User: What is the target, and where does the binder sit?

Target sequence: MLDDIDRRILRQFQAEPSLSVSELADRARVTPAMCWRRLEKMESNGVILGQEAIIDWAALGYAVEVSLRFTLEKAEPRAFDEFLAEARKVPEVLEIQTFLGRVDVRLSVIAKDLAHYQSLYRDRILTLPHVADIEALMHIARIKSDKVLPV

Starting minibinder: GERFDDYDEARDEFIDRLEEVIDEIEDSDEDEIAHAELRNSDGELEAYFRIFKDGDDVYAVFGVRNSDLREELLDYQFRVYDLFANN

The two are predicted to dock like this:
Amino acid sequence: MLDDIDRRILRQFQAEPSLSVSELADRARVTPAMCWRRLEKMESNGVILGQEAIIDWAALGYAVEVSLRFTLEKAEPRAFDEFLAEARKVPEVLEIQTFLGRVDVRLSVIAKDLAHYQSLYRDRILTLPHVADIEALMHIARIKSDKVLPV
Amino acid sequence: GERFDDYDEARDEFIDRLEEVIDEIEDSDEDEIAHAELRNSDGELEAYFRIFKDGDDVYAVFGVRNSDLREELLDYQFRVYDLFANN
Repeated sequence: MLDDIDRRILRQFQAEPSLSVSELADRARVTPAMCWRRLEKMESNGVILGQEAIIDWAALGYAVEVSLRFTLEKAEPRAFDEFLAEARKVPEVLEIQTFLGRVDVRLSVIAKDLAHYQSLYRDRILTLPHVADIEALMHIARIKSDKVLPV
Repeated sequence: GERFDDYDEARDEFIDRLEEVIDEIEDSDEDEIAHAELRNSDGELEAYFRIFKDGDDVYAVFGVRNSDLREELLDYQFRVYDLFANN
């Protein structure tokens, strides 16, 4: 169970993971020694899983991001496995999510421009097996997300 | 009733609605900018589109079930996306 000290440290750490332990401790109003011990404990017991870089794909030349949602034809027992195997081969597919319900699979797809996306859609997406329905959602305005968990 | 003629008319109206939306999209201040559905004679959804705002975000959604429509709608899908990307 996280106590108040742990929660104060986590709030500051999540907001600015690049803080030194001294800076973090100061903001969390604990000693540096306490801060070190609590961070080490939270890392060792899996409360802190790690850190991840958030990259602006547009800065790397990927201007198009599309969410593709699929409903599969489920007559074949291997439909999910075969779809997933082919989808994993597409480099522009950044993320694959599977669901129970109306939508079976969602792909997060990036492309350099609309012409690239058009070629990708025609050549790679339309050839995916067992597709009954495709829903394309295009993100037109990109909002940067601060993923801060309430602690 | 008139099986293929009725569906062909519905399909043509769906496409016409897309053309209207593309021509009119800049004039709307509403959160729901446009939508249309194409259904077959059994009432099943064959295709749809929806364009809407959520705060500062604009979203375009294109759904297609009928494989014959996938290639045809791809061109309109890009025309809508291009309007948003350039404007």

Reply: The target is an AsnC family transcriptional regulator from Roseobacteraceae. Its site combines a strand, Ala132 to Arg142, with a helical face spanning Leu114 to Arg122. The binder's third strand pairs with that strand, and its second helix lies against the helix. The binder has 87 residues, so higher numbers always belong to the target. All structures and outcomes here are computed predictions, not laboratory measurements.

User: Suppose I claim G63L+R70Y binds better than the start. Do you agree?

Reply: I disagree; it is predicted to bind worse. The binder's Gly63, in strand 3, only grazes Ile134 and Glu135, while its Arg70, in helix 2, rests on Leu126 and Ile134 and hydrogen-bonds to the target backbone. The mutant has no reliable pose, so neither substitution can be singled out.

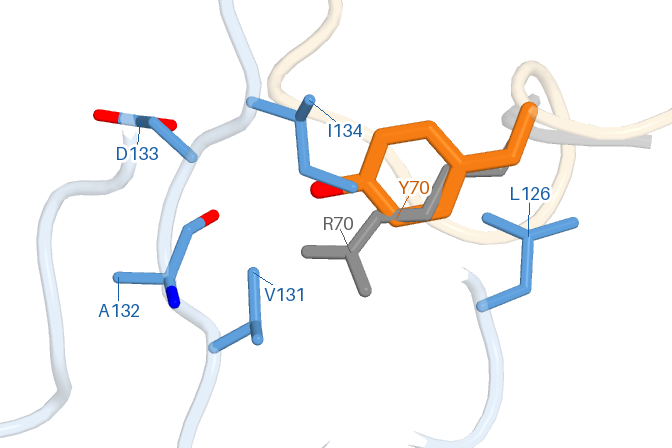
R70Y near target Leu126 and Ile134, with the old side chain gray, the new orange and target residues blue. Only one of the repeated predictions is pictured each time, with dashes for its possible hydrogen bonds; the text counts only contacts that most of the models share.

User: Would you keep F78A or drop it?

Reply: Keep it; predicted binding improves, making this the current lead. In helix 2, Phe78 touches Tyr117 and Gln118, whereas Ala78 touches Leu114 and Gln118. Binder Leu74 now reaches Tyr117, suggesting that less bulk lets the helices settle together.

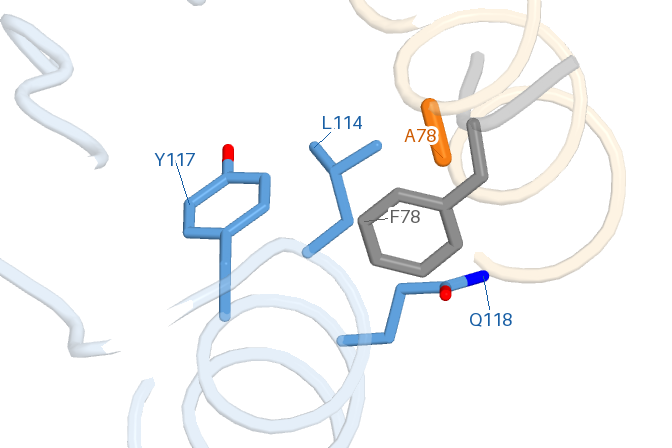
F78A beside target Leu114, Tyr117 and Gln118.

User: Does L74Q weaken binding?

Reply: Yes, it is modelled as weaker than the current lead. Binder Leu74 nestles among Tyr117, Gln118, Tyr121 and Arg122, and glutamine yields no dependable pose. A polar amide probably suits those aromatic rings poorly.

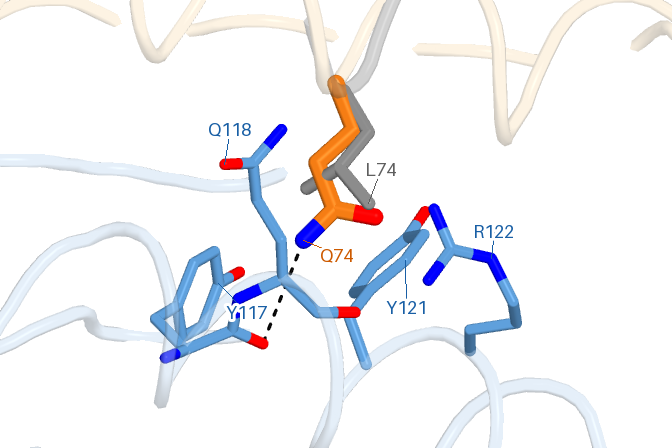
L74Q among target Tyr117, Gln118, Tyr121 and Arg122.

User: Is it fair to say V61A beats the current lead?

Reply: No, predicted binding is about equal, so valine stays. Either side chain touches Glu135 from strand 3, suggesting that valine's extra bulk adds little.

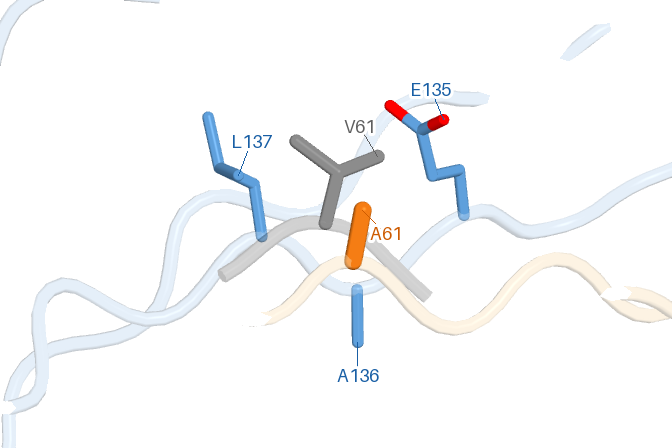
V61A opposite target Glu135, Ala136 and Leu137.

User: Should D75G stay or go?

Reply: Either way; computed binding doesn't shift, and the lead stands. From helix 2, Asp75 hydrogen-bonds to Gln118 and forms a salt bridge with Arg122, while glycine merely brushes Gln118. Those polar links look dispensable here.

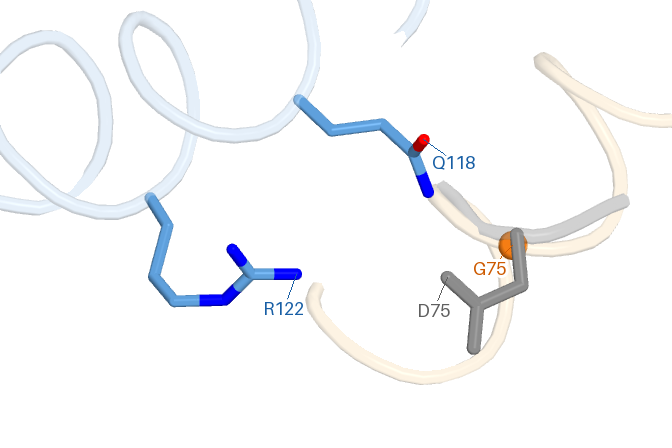
D75G near target Gln118 and Arg122.

User: Does L74F make a weaker binder?

Reply: Yes, weaker in the prediction. Leucine's packing against the target helix gives way to no trustworthy pose. Since glutamine also fares worse, this spot probably needs leucine's shape as well as its hydrophobicity.

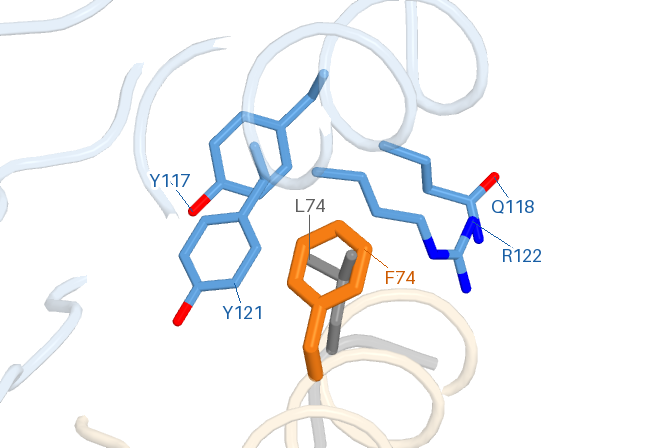
L74F among target Tyr117, Gln118, Tyr121 and Arg122.

User: Agree or disagree: V64Y improves on the current lead?

Reply: Disagree; it is expected to bind worse. Binder Val64, in strand 3, shares a backbone hydrogen bond with Ile134. Tyrosine preserves it, packs against Ile134 and Tyr121, and hydrogen-bonds to the latter, so the contacts don't explain the decline.

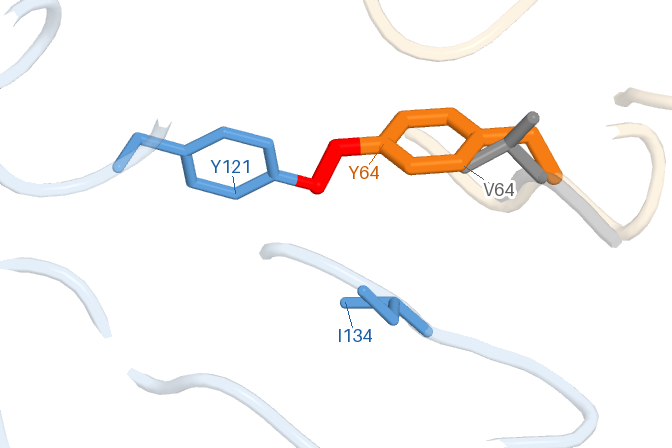
V64Y beside target Tyr121 and Ile134.

User: Would you keep Y48N+Y81F?

Reply: Drop it; predicted binding suffers. In binder strand 2, Asn48 loses tyrosine's hydrogen bond to Glu135. In helix 2, Phe81 retains Leu114 and Met138 but loses packing with target Val64 and Ile140, and a hydrogen bond to target Ala63's backbone. Either substitution could be responsible.

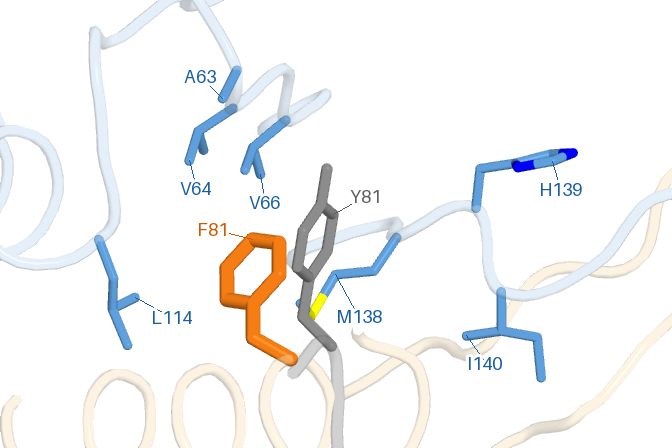
Y81F near target Ala63, Val64, Leu114, Met138 and Ile140.

User: Does V64S+R70W weaken binding?

Reply: No, it is predicted to bind far more strongly and becomes the current lead. Binder Ser64 maintains the backbone bond to Ile134. Trp70 trades arginine's hydrogen bond to Ala132 for broader packing across Leu126 and Val131 through Ile134. The large ring plausibly suits this mostly nonpolar patch, though neither substitution is tested alone.

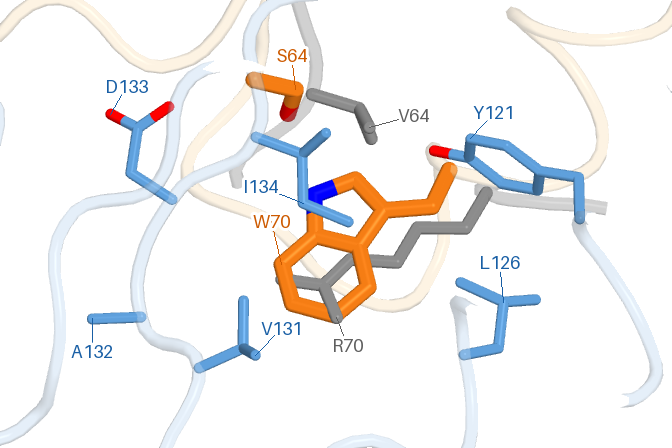
V64S+R70W with target Tyr121, Leu126 and Val131 through Ile134.

User: Would you agree that Y59M+Q77G binds better?

Reply: No, it is modelled as far worse. In strand 3, Met59 touches Leu137 and His139 just as tyrosine does, while Gly77 gives up glutamine's contact with Met138. Glycine may also destabilize helix 2, but the two effects can't be separated.

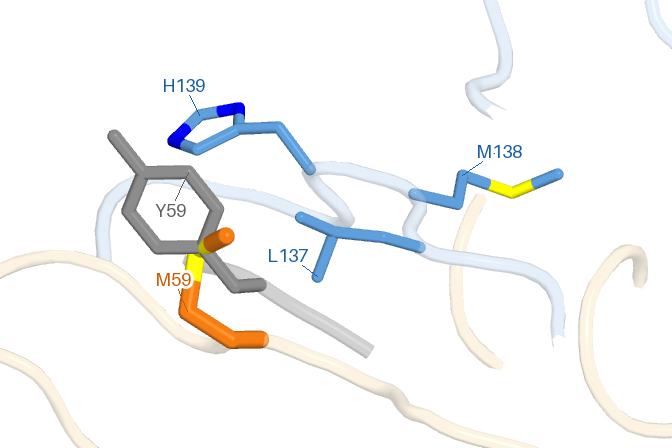
Y59M opposite target Leu137, Met138 and His139.

User: Keep or drop I25V?

Reply: Keep it; computed binding improves, and it joins the current lead. Neither residue, in binder helix 1, consistently touches the target. Elsewhere, binder Phe52 gains Leu137, Phe62 gains Tyr121 and Asp57 pairs with Arg142, while Leu74 loses Arg122. The benefit is presumably indirect.

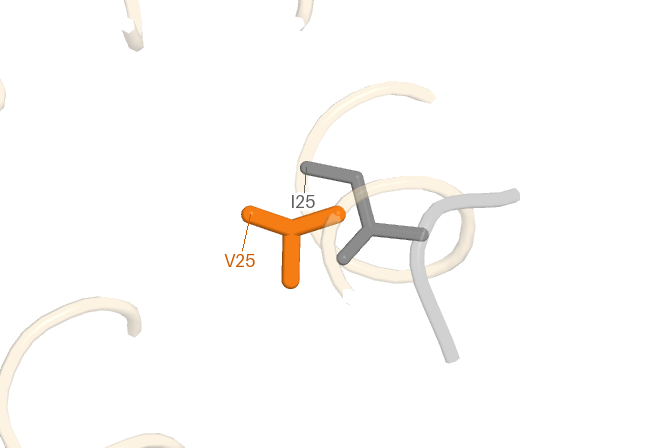
I25V, with no target residue near enough to draw.

User: Is the D57N mutant a weaker binder?

Reply: Yes, far weaker by prediction. In strand 3, Asn57 retains aspartate's contacts with His139 but, being neutral, loses the Arg142 salt bridge. Other contacts shift too, including the loss of binder Phe62's packing against Tyr121.

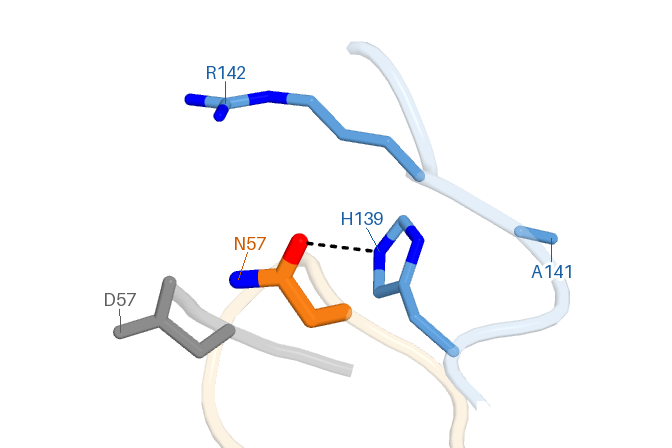
D57N near target His139 and Arg142, with the old binder laid onto the new pose.

User: Say I claim D57N+V61M outperforms the current lead. Agreed?

Reply: No, predicted binding is about equal, so the lead stands. The salt bridge is again missing, while binder Met61 keeps Leu137 but leaves Glu135, and Lys53 reaches Ile143. Methionine apparently compensates, so that bridge is not indispensable.

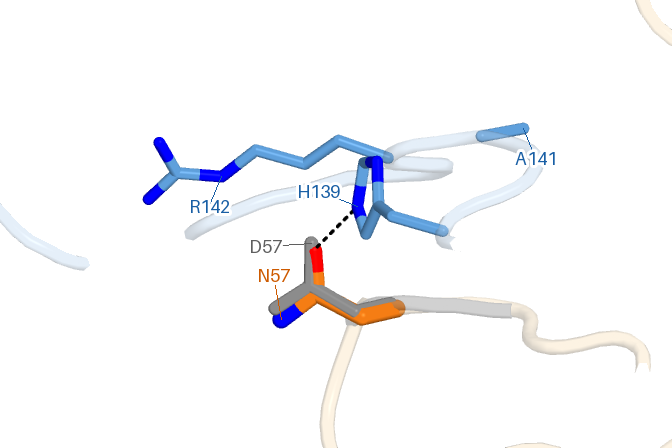
D57N beside target His139, Ala141 and Arg142.

User: Is Y81L one to keep?

Reply: Drop it; modelled binding suffers greatly. Leucine touches Leu114 and Met138 but, like phenylalanine, loses target Ala63, Val64 and Ile140. Tyrosine's reach and hydroxyl probably both matter.

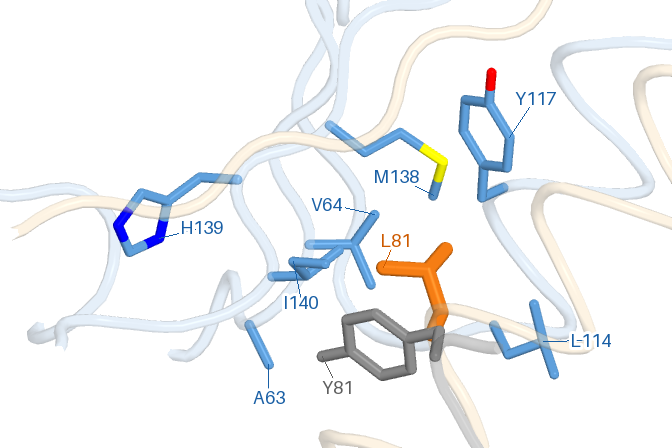
Y81L near target Ala63, Val64, Leu114, Met138 and Ile140.

User: Does E71Q+Q77N loosen binding?

Reply: Yes, it is predicted to be far weaker. In helix 2, Gln71 still touches Arg122 and Leu126 but forfeits the Arg122 salt bridge. The shorter Asn77 keeps Met138 but loses a hydrogen bond to Ala136's backbone. Either loss could contribute.

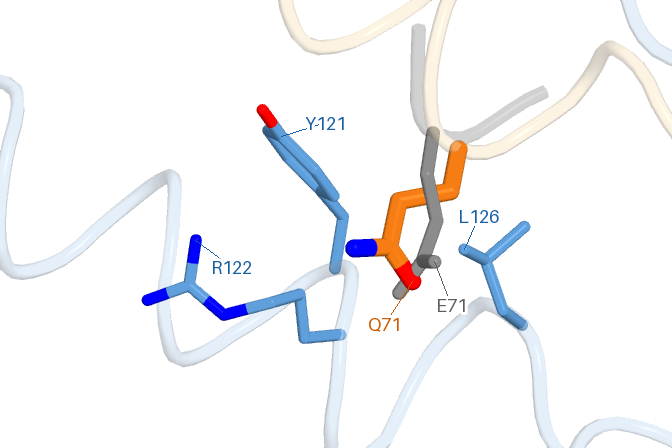
E71Q beside target Tyr121, Arg122 and Leu126.

User: R65F makes a better binder: agree or disagree?

Reply: Disagree; computed binding is far worse. Both side chains touch Asp133 from a binder loop, but phenylalanine offers that acid no positive charge, a possible cause. Binder Phe62 also loses packing, and Asp75 its salt bridge.

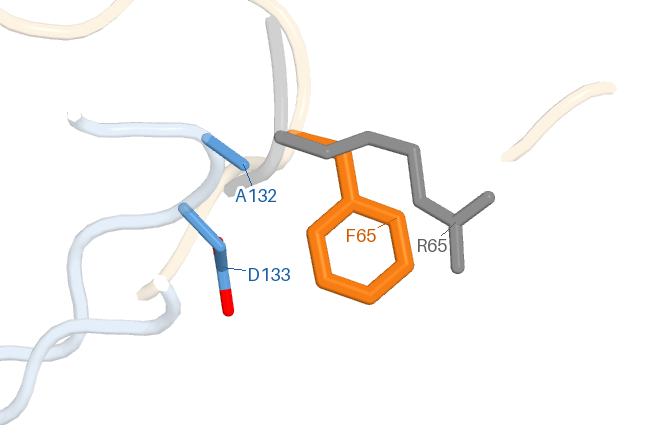
R65F near target Ala132 and Asp133.

User: Would you keep D82N or drop it?

Reply: Either way; predicted binding holds about level, so aspartate stays. Both residues only skim Leu114 from helix 2, where charge seems to matter little at this position.

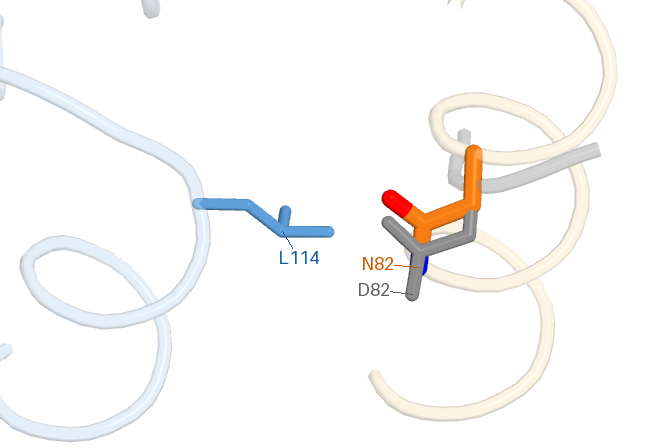
D82N beside target Leu114.

User: Which design comes out best overall?

Reply: The one carrying I25V+V64S+R70W+F78A, predicted to bind far better than the start, with a confidently modelled interface.

Final sequence: GERFDDYDEARDEFIDRLEEVIDEVEDSDEDEIAHAELRNSDGELEAYFRIFKDGDDVYAVFGSRNSDLWEELLDYQARVYDLFANN

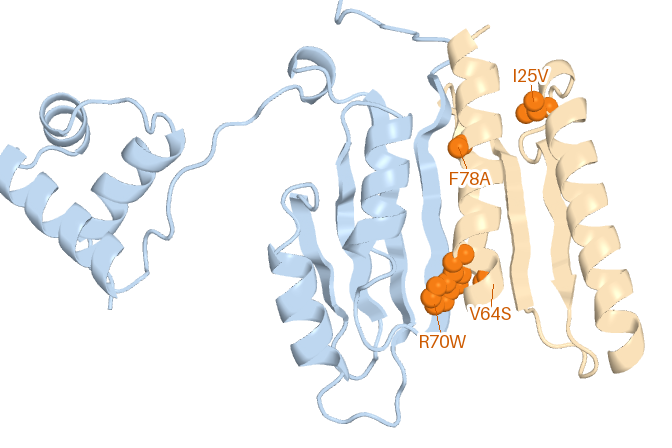
The final complex, with the target pale blue, the binder pale orange and changed side chains as orange spheres.

User: What does this target want from a binder?

Reply: The predictions favor a binder strand whose backbone, at positions 58, 60, 62 and 64, pairs with the target's strand. Flanking it, they favor acidic Asp57 near Arg142, though Met61 can offset its loss, and basic Arg65 beside Asp133.

Along the binder helix, they favor aromatic Trp70, together with small Ser64 on the strand, then aliphatic Leu74 against the target's tyrosines, small Ala78, and Tyr81 for both packing and hydrogen bonding. Glu71 and Gln77 look worth retaining, though that evidence comes from double mutants, and Val25 helps from outside the interface.

They disfavor glutamine or phenylalanine at binder position 74, tyrosine at 64, phenylalanine at 65 and leucine at 81. Positions 61, 75 and 82 tolerate the substitutions tried.